The target was a DUF3567 domain-containing protein from Pseudomonadota, possibly a single domain of it.

Target sequence: MEAADMMIVFDNPVMHVVDYPAQDAVEVIDKRVSKGVLMRNGAAQRFRAELKALVSGEPDIEAFGDLLEEYGSLFNQPAVYH

Starting antibody Fv, with heavy (H:) and light (L:) chains each numbered sequentially and target residues left unprefixed: VH: QVQLQESGPGLVKPSETLSLTCTVSGGSISNYAWSWIRQPPGKGLEWIGYILDGELTKYNPSLKSRVTISVDTSKKQFSLKLSSVTAADTAVYYCARSGSGDLHFGFDIWGQGTMVTVSS VL: QSALTQPASVSGSPGQSITISCTGTSSDIGRYNFVSWYQQHPGKAPKFMIYDVSKRPSGVSNRFSGSKSGNTASLTISGLQAEDEADYYCSSYAGGGNWAFGGGTKLTVL

Here is the predicted structure of the unmutated complex.
């Protein structure tokens, strides 16, 4: 993934999210367990839309954990912060 | 125009496995979440689970131990297996699509439904 | 999964407006803006009517509108017509990838 095409989308105590629009990919780190994932295509599109919709309201911190839980089976990489 | 069609046996014996297939036509199976939803006669809708991009599955906690949803991308089909069925599993079974973009978090396209009866 | 509470039935006369409620909790409707509404005529599959609380899919009449306040979502049908007689279901995202449906509301047009 080229660093010049990345953009930090979201960071809070629960998650760190980096968007790679040119590759239709989203990198997500679950800070609670130091695990990450690079999602592409359908999973990336859904996660991105869910995060956008969530932050447009007034979510509590547990909502972000619930969002990560939906994708929990995909988190299998050590965290790599960019 | 995307269309969904359920298929499978209409009668299943108690304790056996209910097995259904949903065929997707007129569109891509990739980049969408594909769900199974059921409706017992005269009753409401119950979400069973979904599969996203052939990899991520989520199941209704009340059914999780008995449910498997899978996809065959080459055939543009996704399937439901529900094990150890009883009369309580008698219902119309629907397949449905939900999106992975801004417009698709509800179940925007539904199959016609197929009645499955659990009886000896 | 949590059930959402809907009234069992509502009724109205042609031309009137009616509202169907869908009550959840602070962990579903109160937390997320992922509420959808479905219309189901007898013997038919549900039809997608409202999503994301208040948005209408292409082809759905603007007589149908959605809203929410706190833990309760509402479907309002204005200018009630005979063909609106059907069962109506709400659904909401419930976190962790889980979805819930309401028990359904039978709308009778008198």
């Amino acid at each position: 993934m080229e660093a010049a095409d990345m953009m930090i989308v979201f960071d809070n105590p629960v998650m760190h999210v980096v968007d790679y629009p040119a590759q239709d990919a989203v990198e997500v780190i679950d800070k609670r367990v130091s695990k990450g994932v690079l999602m592409r295509n359908g999973a990336a599109q859904r996660f991105r839309a869910e995060l956008k919709a969530l932050v447009s309201g007034e979510p509590d911190i547990e909502a972000f954990g619930d969002l990560l839980e939906e994708y929990g089976s995909l988190f299998n990489q050590p965290a790599v912060y960019h | 125009q995307v269309q969904l069609q359920e298929s499978g046996p209409g009668l299943v014996k108690p304790s056996e496995t209910l097995s259904l297939t949903c065929t997707v036509s007129g569109g891509s199976i990739s980049n969408y979440a594909w769900s199974w939803i059921r409706q017992p006669p005269g009753k409401g809708l119950e979400w069973i689970g979904y599969i996203l991009d052939g990899e991520l599955t989520k199941y209704n906690p009340s059914l999780k131990s008995r449910v498997t949803i899978s996809v065959d991308t080459s055939k543009k089909q996704f399937s439901l297996k529900l094990s150890s069925v009883t009369a309580a599993d008698t219902a119309v079974y629907y397949c449905a699509r939900s999106g992975s973009g801004d417009l698709h978090f509800g179940f925007d396209i539904w199959g016609q439904g197929t009645m499955v009866t659990v009886s000896s | 999964q949590s059930a959402l509470t809907q009234p069992a039935s509502v009724s109205g006369s042609p031309g009137q407006s009616i509202t169907i409620s869908c009550t959840g909790t602070s962990s579903d409707i109160g937390r997320y803006n992922f509420v959808s509404w479905y219309q189901q005529h007898p013997g038919k599959a549900p039809k997608f009517m409202i999503y994301d609380v208040s948005k209408r899919p292409s082809g759905v009449s603007n007589r149908f509108s959605g809203s929410k306040s706190g833990n309760t979502a509402s479907l309002t049908i204005s200018g009630l017509q005979a063909e609106d007689e059907a069962d109506y279901y709400c659904s909401s995202y419930a976190g962790g990838g889980n979805w819930a449906f309401g028990g359904g509301t039978k709308l009778t047009v008198l």

Nothing here rests on a binding experiment: the structures and outcomes alike are computed predictions.

The first candidate carried L:Arg31Ile, in CDR-L1, and its predicted binding was much weaker than that of the starting design, which remained the reference. The arginine had formed salt bridges with Asp60 and Asp66 and rested against Ala63. With isoleucine, the complex could not be placed with confidence, so no new contacts could be described. A short, branched hydrocarbon has neither the reach nor the charge to pair with carboxylates, and the loss of that pairing was the likely cause.

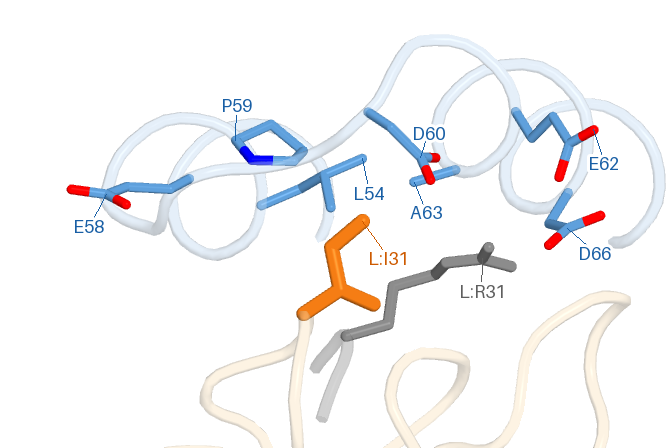
L:Arg31Ile beside Asp60, Glu62, Ala63 and Asp66, with the old side chain in gray, the new one in orange and target residues in blue. Throughout, dashed lines are the polar contacts of just the one model drawn; the text goes by what most predictions agree on, which may be fewer bonds.

With L:Tyr93Lys, in CDR-L3, predicted affinity was higher. The tyrosine had made a hydrogen bond to Glu70, whereas the lysine formed salt bridges with both Glu50 and Glu70. Elsewhere, H:Leu103 came to lie against Ala49. A flexible side chain ending in a positive charge suits a site flanked by glutamates, and it probably served them better than a neutral hydroxyl could. This candidate became the reference.

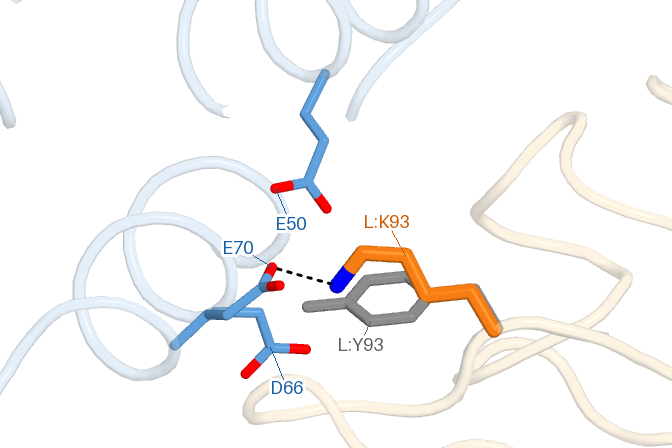
L:Tyr93Lys with target residues Glu50, Asp66 and Glu70.

The modelled interface improved on the substitution L:Trp99Thr, also in CDR-L3. The tryptophan had only grazed Arg46, and the threonine made no lasting contact with the target, so the position's own contacts did not explain the result. Around it, H:Tyr50 gained packing against Arg46, L:Arg31 against Leu54 and L:Lys93 against Glu50. Meanwhile, H:Lys58 lost its hydrogen bond to the Glu70 backbone, and L:Arg31 its salt bridge with Asp60. Removing a bulky ring may have let the neighbors settle more favorably. The threonine was carried forward.

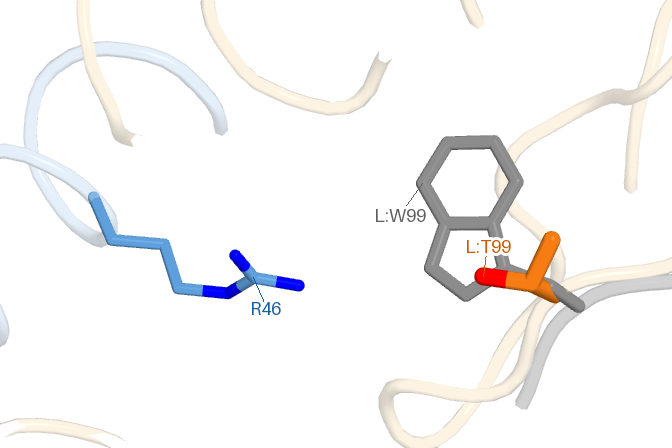
L:Trp99Thr with target residue Arg46.

The next candidate combined H:Asp53Ser in CDR-H2, H:Gly101Gln and H:His104Leu in CDR-H3, and L:Phe34Tyr in CDR-L1, and the modelled interaction got stronger. The contacts gained lay mainly in CDR-H3. Where the glycine had scarcely reached Gln45, H:Gln101 lay against it and formed a hydrogen bond, as amide side chains readily do with each other. Where the histidine had found no steady partner, H:Leu104 packed against Arg46 and Ala49, a sensible setting for leucine because much of an arginine side chain is hydrocarbon. The backbones of H:Gly99 and H:Ser100 also gained hydrogen bonds to Arg46, and L:Arg31 recovered its salt bridge with Asp60.

The other two positions gave up contacts. H:Asp53 had bonded to the backbone of Gly42 and Ala43, which the serine merely brushed. L:Phe34 had packed against Glu50 and Ala53, while the tyrosine touched these and Ala49 only lightly. H:Tyr50 also lost its contacts with Arg46 and Glu70, and L:Arg31 its packing on Leu54. A closer fit of CDR-H3 plausibly outweighed these losses, but no single substitution could be credited. All four entered the new reference.

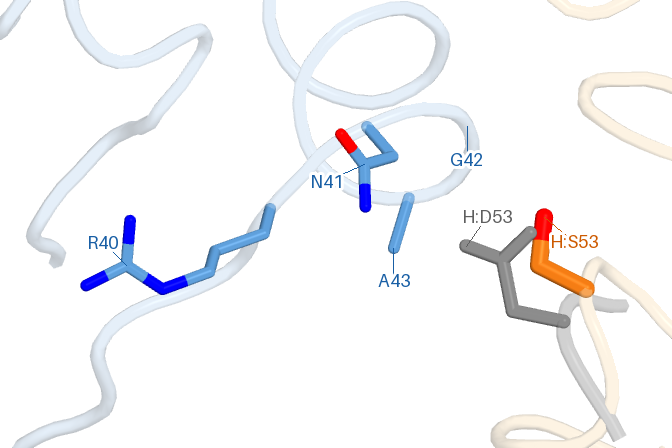
H:Asp53Ser with target residues Arg40, Asn41, Gly42 and Ala43.

When H:Leu104Glu, L:Arg31Ala, L:Tyr34Glu and L:Gly96Leu were made together, predicted affinity was far lower. No reliable binding geometry emerged. In the reference, H:Leu104 had covered Arg46 and Ala49, L:Arg31 had paired with Asp60 and Glu62, L:Tyr34 had lain loosely by Ala49, Glu50 and Ala53, and the backbone of L:Gly96, in CDR-L3, had bonded to Asp66. The candidate removed a positive charge and added two negative ones opposite a largely acidic surface, while the new leucine may have crowded a close backbone approach. Any of these could have contributed, and the set was dropped.

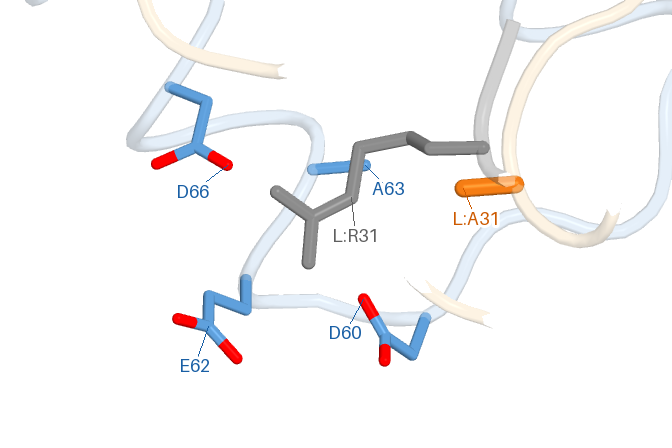
L:Arg31Ala with target residues Asp60, Glu62, Ala63 and Asp66.

H:Leu56Met, in CDR-H2, left predicted binding essentially unchanged. The leucine had packed against Tyr71, and the longer methionine kept that contact while extending to Leu74. H:Leu104 gained a backbone hydrogen bond to Arg46 and packing on Glu50, but H:Phe105 lost its packing on Arg46. Either nonpolar side chain appeared adequate for this hydrophobic patch, and the extra reach brought no net benefit. The reference kept leucine.

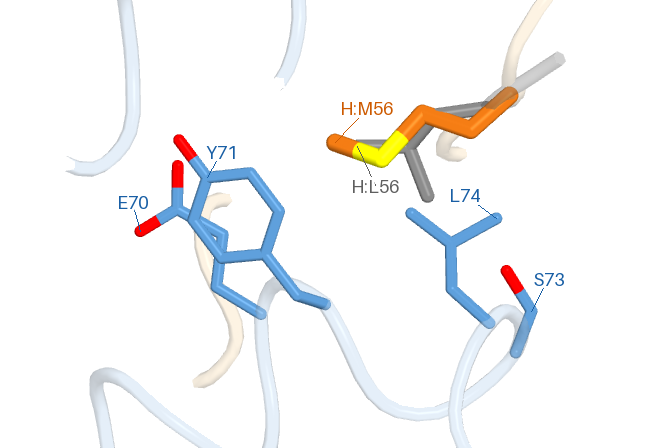
H:Leu56Met with target residues Glu70, Tyr71, Ser73 and Leu74.

The predicted effect of L:Gly97Asn, in CDR-L3, was strongly negative. The glycine had been only in slight contact with Glu70, and the asparagine found no stable partner. More telling was the adjacent L:Gly96, which lost its backbone hydrogen bond to Asp66. L:Arg31 gained a salt bridge with Asp66 but no longer packed on Glu62, and H:Leu104 gained a backbone bond to Arg46 as H:Phe105 moved off that residue. Glycine permits tight turns and close approaches, so the added side chain may have disturbed the loop shape that presented the backbone to Asp66. The glycine was retained.

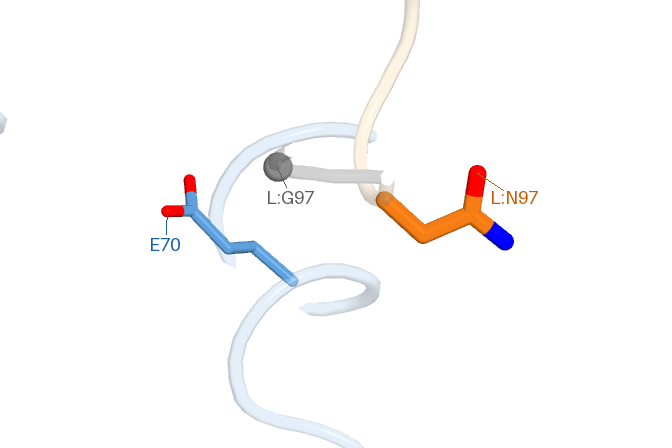
L:Gly97Asn with target residue Glu70.

For H:Tyr32Asn, in CDR-H1, predicted affinity stayed about level. Neither the aromatic ring nor the smaller amide made persistent contact with the target, and no contacts shifted elsewhere. Although it belonged to a binding loop, this position seemed to contribute little to recognition, and the reference stood.

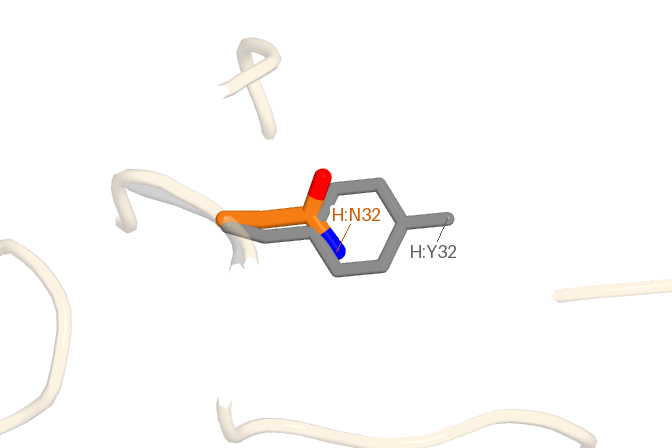
H:Tyr32Asn, with no target residue near enough to be drawn.

The modelled interaction was about as strong with H:Ser53Leu as without it. The serine had skimmed Gly42 and Ala43, and the leucine made no steady contact at all. H:Asn31 lost its hydrogen bond to the Gly42 backbone and H:Phe105 its packing on Arg46, while H:Leu104 gained packing on Glu50. A larger hydrophobic group helps only if it finds a surface to cover, and this one apparently did not. Serine stayed in place.

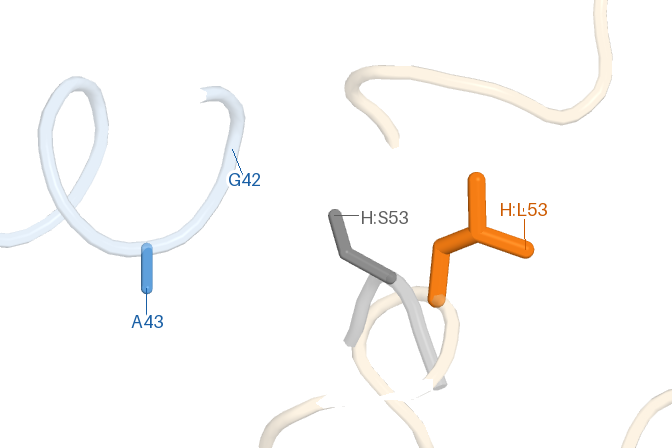
H:Ser53Leu with target residues Gly42 and Ala43.

L:Tyr32Lys, in CDR-L1, made predicted binding much weaker. The tyrosine had donated a hydrogen bond to Asp66, and the lysine variant gave no trustworthy arrangement of the complex. Charge alone would have suggested a good match between lysine and aspartate. The result implied that shape also mattered, perhaps because the rigid ring held its hydroxyl in position and filled space that a flexible chain could not. The substitution was not kept.

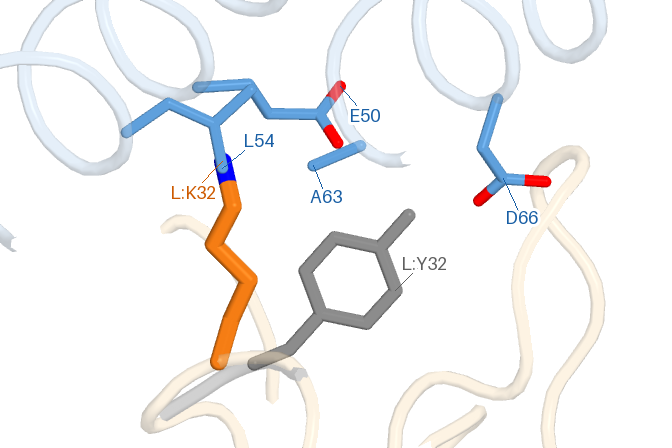
L:Tyr32Lys, with the variant superimposed on the earlier design's pose, beside Glu50, Leu54, Ala63 and Asp66.

Another candidate joined L:Arg31Leu to three returns to starting residues, H:Gln101Gly, H:Leu104His and L:Lys93Tyr, and the modelled interface deteriorated sharply. L:Leu31 lay against Gly57, with none of the arginine's pairing to Asp60 and Glu62. L:Tyr93 packed on Glu50 and offered hydrogen bonds to Glu50 and Glu70 in place of salt bridges. H:Gly101 hardly reached the glutamine's former partner, Gln45, and H:His104 lacked the leucine's packing on Arg46 and Ala49.

Hydrogen bonds from H:Lys58 to Glu69, H:Gly99 to Arg46 and H:Ser100 to Gln45 also disappeared. New contacts of H:Tyr50 with Arg46 and Glu70, and of L:Tyr32 with Ala53, evidently did not compensate. The individual shares could not be separated, although the result agreed with the earlier single substitutions at L:31 and L:93. The reference was unchanged.

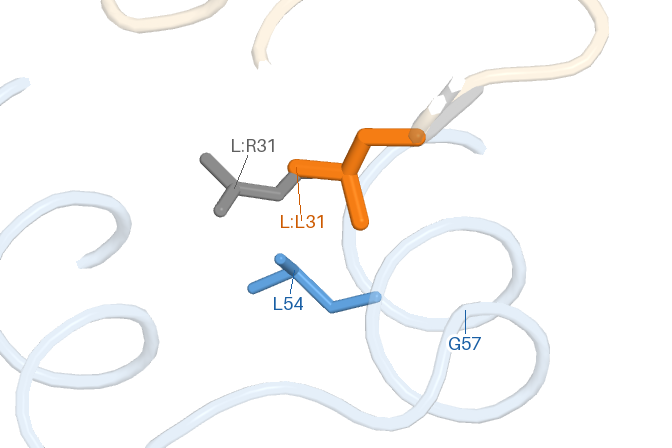
L:Arg31Leu, with the old binder superimposed on the new pose, beside Leu54 and Gly57.

The predicted effect of L:Gly95Phe, in CDR-L3, was neutral. The glycine had made only a glancing contact with Asp66, whereas the phenylalanine packed against Asp66 and Glu69, and H:Lys58 lost its packing on Glu70. There was thus room for a large side chain here, but a nonpolar ring laid on acidic residues probably gained little. It was not adopted.

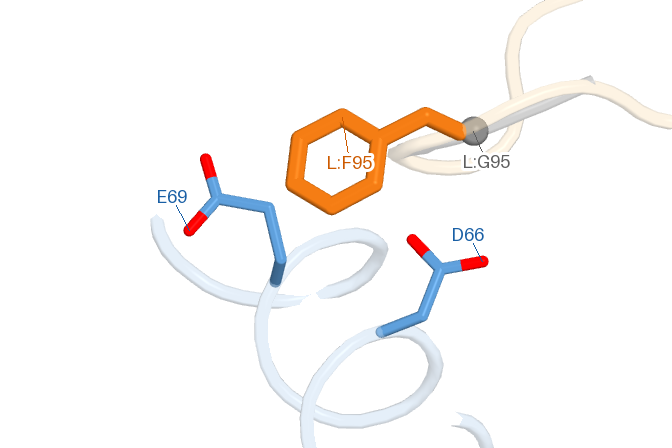
L:Gly95Phe with target residues Asp66 and Glu69.

H:Ser53Ala produced no appreciable change in predicted affinity. The serine's faint contact with Gly42 and Ala43 was lost, and other contacts held. Since serine, leucine and alanine all fared alike, neither the hydroxyl nor side-chain size seemed important at this position. The reference again kept serine.

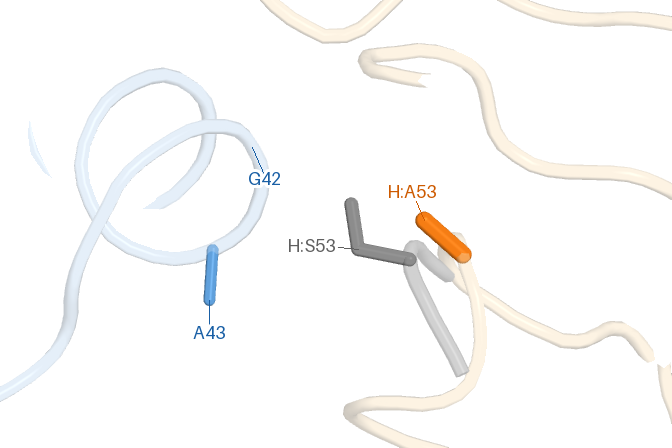
H:Ser53Ala with target residues Gly42 and Ala43.

With L:Lys93Leu, the modelled interaction got far weaker. The leucine packed against Glu50 but could not replace the lysine's salt bridges with Glu50 and Glu70. Hydrogen bonds from H:Lys58 to Glu69, and from H:Gly99 and H:Ser100 to Arg46, were lost too, while H:Leu104 gained packing on Gln45 and L:Arg31 on Leu54. The three residues tried here suggested a consistent picture: the glutamates were best served by a positive charge, less well by a neutral hydrogen-bond donor, and poorly by hydrocarbon alone. Lysine was retained.

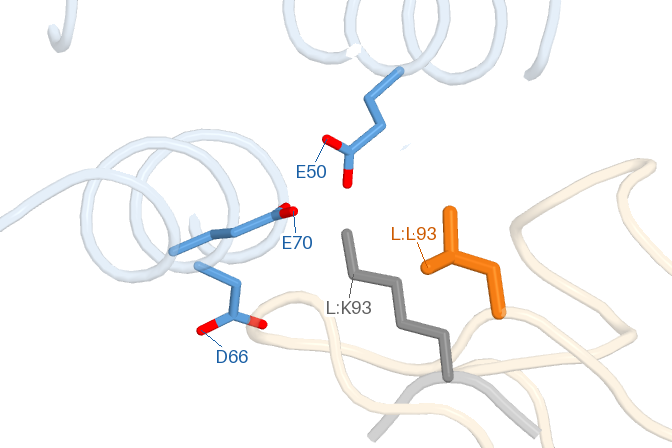
L:Lys93Leu with target residues Glu50, Asp66 and Glu70.

Predicted affinity was much lower for H:Phe105Arg, in CDR-H3. The phenylalanine had packed against Arg46 and Glu50. The arginine formed salt bridges with Glu50 and Glu70, and H:Tyr50 regained a hydrogen bond to Glu70, but the new positive charge sat close to that of Arg46. Repulsion and the loss of aromatic packing probably outweighed the added pairing, especially as L:Lys93 already engaged the same glutamates. Phenylalanine stayed.

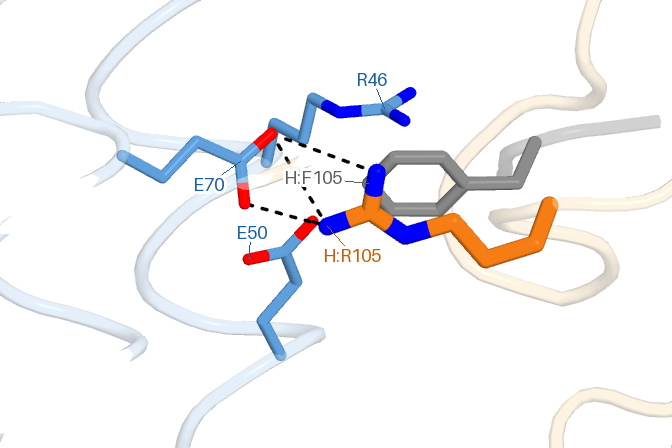
H:Phe105Arg with target residues Arg46, Glu50 and Glu70.

After H:Leu104Ile, the modelled interface was neither better nor worse. The leucine had packed on Arg46 and Ala49. The isoleucine kept only the packing on Arg46 and added a backbone hydrogen bond to it, while H:Phe105 lost its packing there. The two isomers seemed to offer comparable nonpolar cover, and the reference kept leucine.

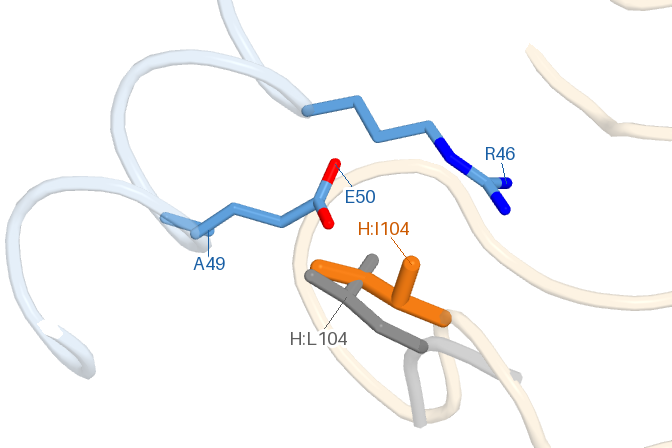
H:Leu104Ile with target residues Arg46, Ala49 and Glu50.

The best design overall was therefore the one carrying H:Asp53Ser, H:Gly101Gln, H:His104Leu, L:Phe34Tyr, L:Tyr93Lys and L:Trp99Thr. Its predicted binding was far stronger than that of the starting antibody, and its interface was modelled with confidence.

Final sequence: VH: QVQLQESGPGLVKPSETLSLTCTVSGGSISNYAWSWIRQPPGKGLEWIGYILSGELTKYNPSLKSRVTISVDTSKKQFSLKLSSVTAADTAVYYCARSGSQDLLFGFDIWGQGTMVTVSS VL: QSALTQPASVSGSPGQSITISCTGTSSDIGRYNYVSWYQQHPGKAPKFMIYDVSKRPSGVSNRFSGSKSGNTASLTISGLQAEDEADYYCSSKAGGGNTAFGGGTKLTVL

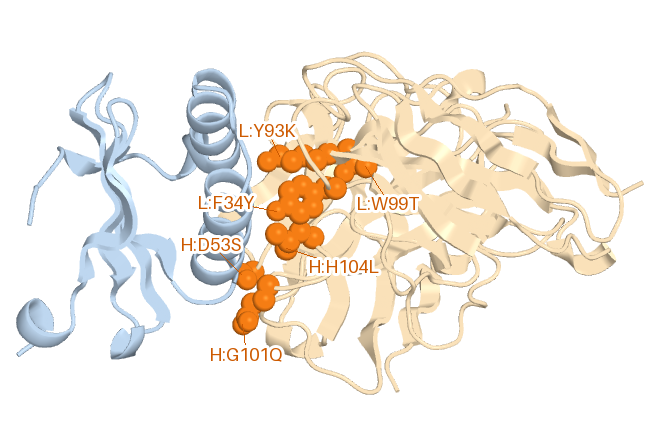
The whole final complex, with the target in pale blue, the binder in pale orange and the side chains that differ from the start as orange spheres.

For this target, the predictions favored positive charge at particular sites: arginine at L:31 facing Asp60 and Glu62, and lysine at L:93 between Glu50 and Glu70. Asp66 was served by hydrogen bonds from L:Tyr32 and the L:Gly96 backbone, with glycine preferred at L:97, and threonine did better than tryptophan at L:99. Around Arg46, the favored design used uncharged packing from H:Leu52, H:Phe105 and leucine or isoleucine at H:104, together with backbone hydrogen bonds from H:Gly99 and H:Ser100. It also placed H:Gln101 against Gln45, although that residue was never tested alone. H:Lys58 held the backbone of Glu69 and Glu70, and either leucine or methionine at H:56 covered Tyr71. H:32, H:53 and L:95 tolerated the substitutions tried without benefiting from them.

The predictions argued against nonpolar replacements for L:Arg31 or L:Lys93, against asparagine at L:97 and, less certainly, against adding acidic residues opposite this surface. They also disfavored adding positive charge merely because a carboxylate was near, as with lysine in place of L:Tyr32 or arginine at H:105, beside the target's own Arg46.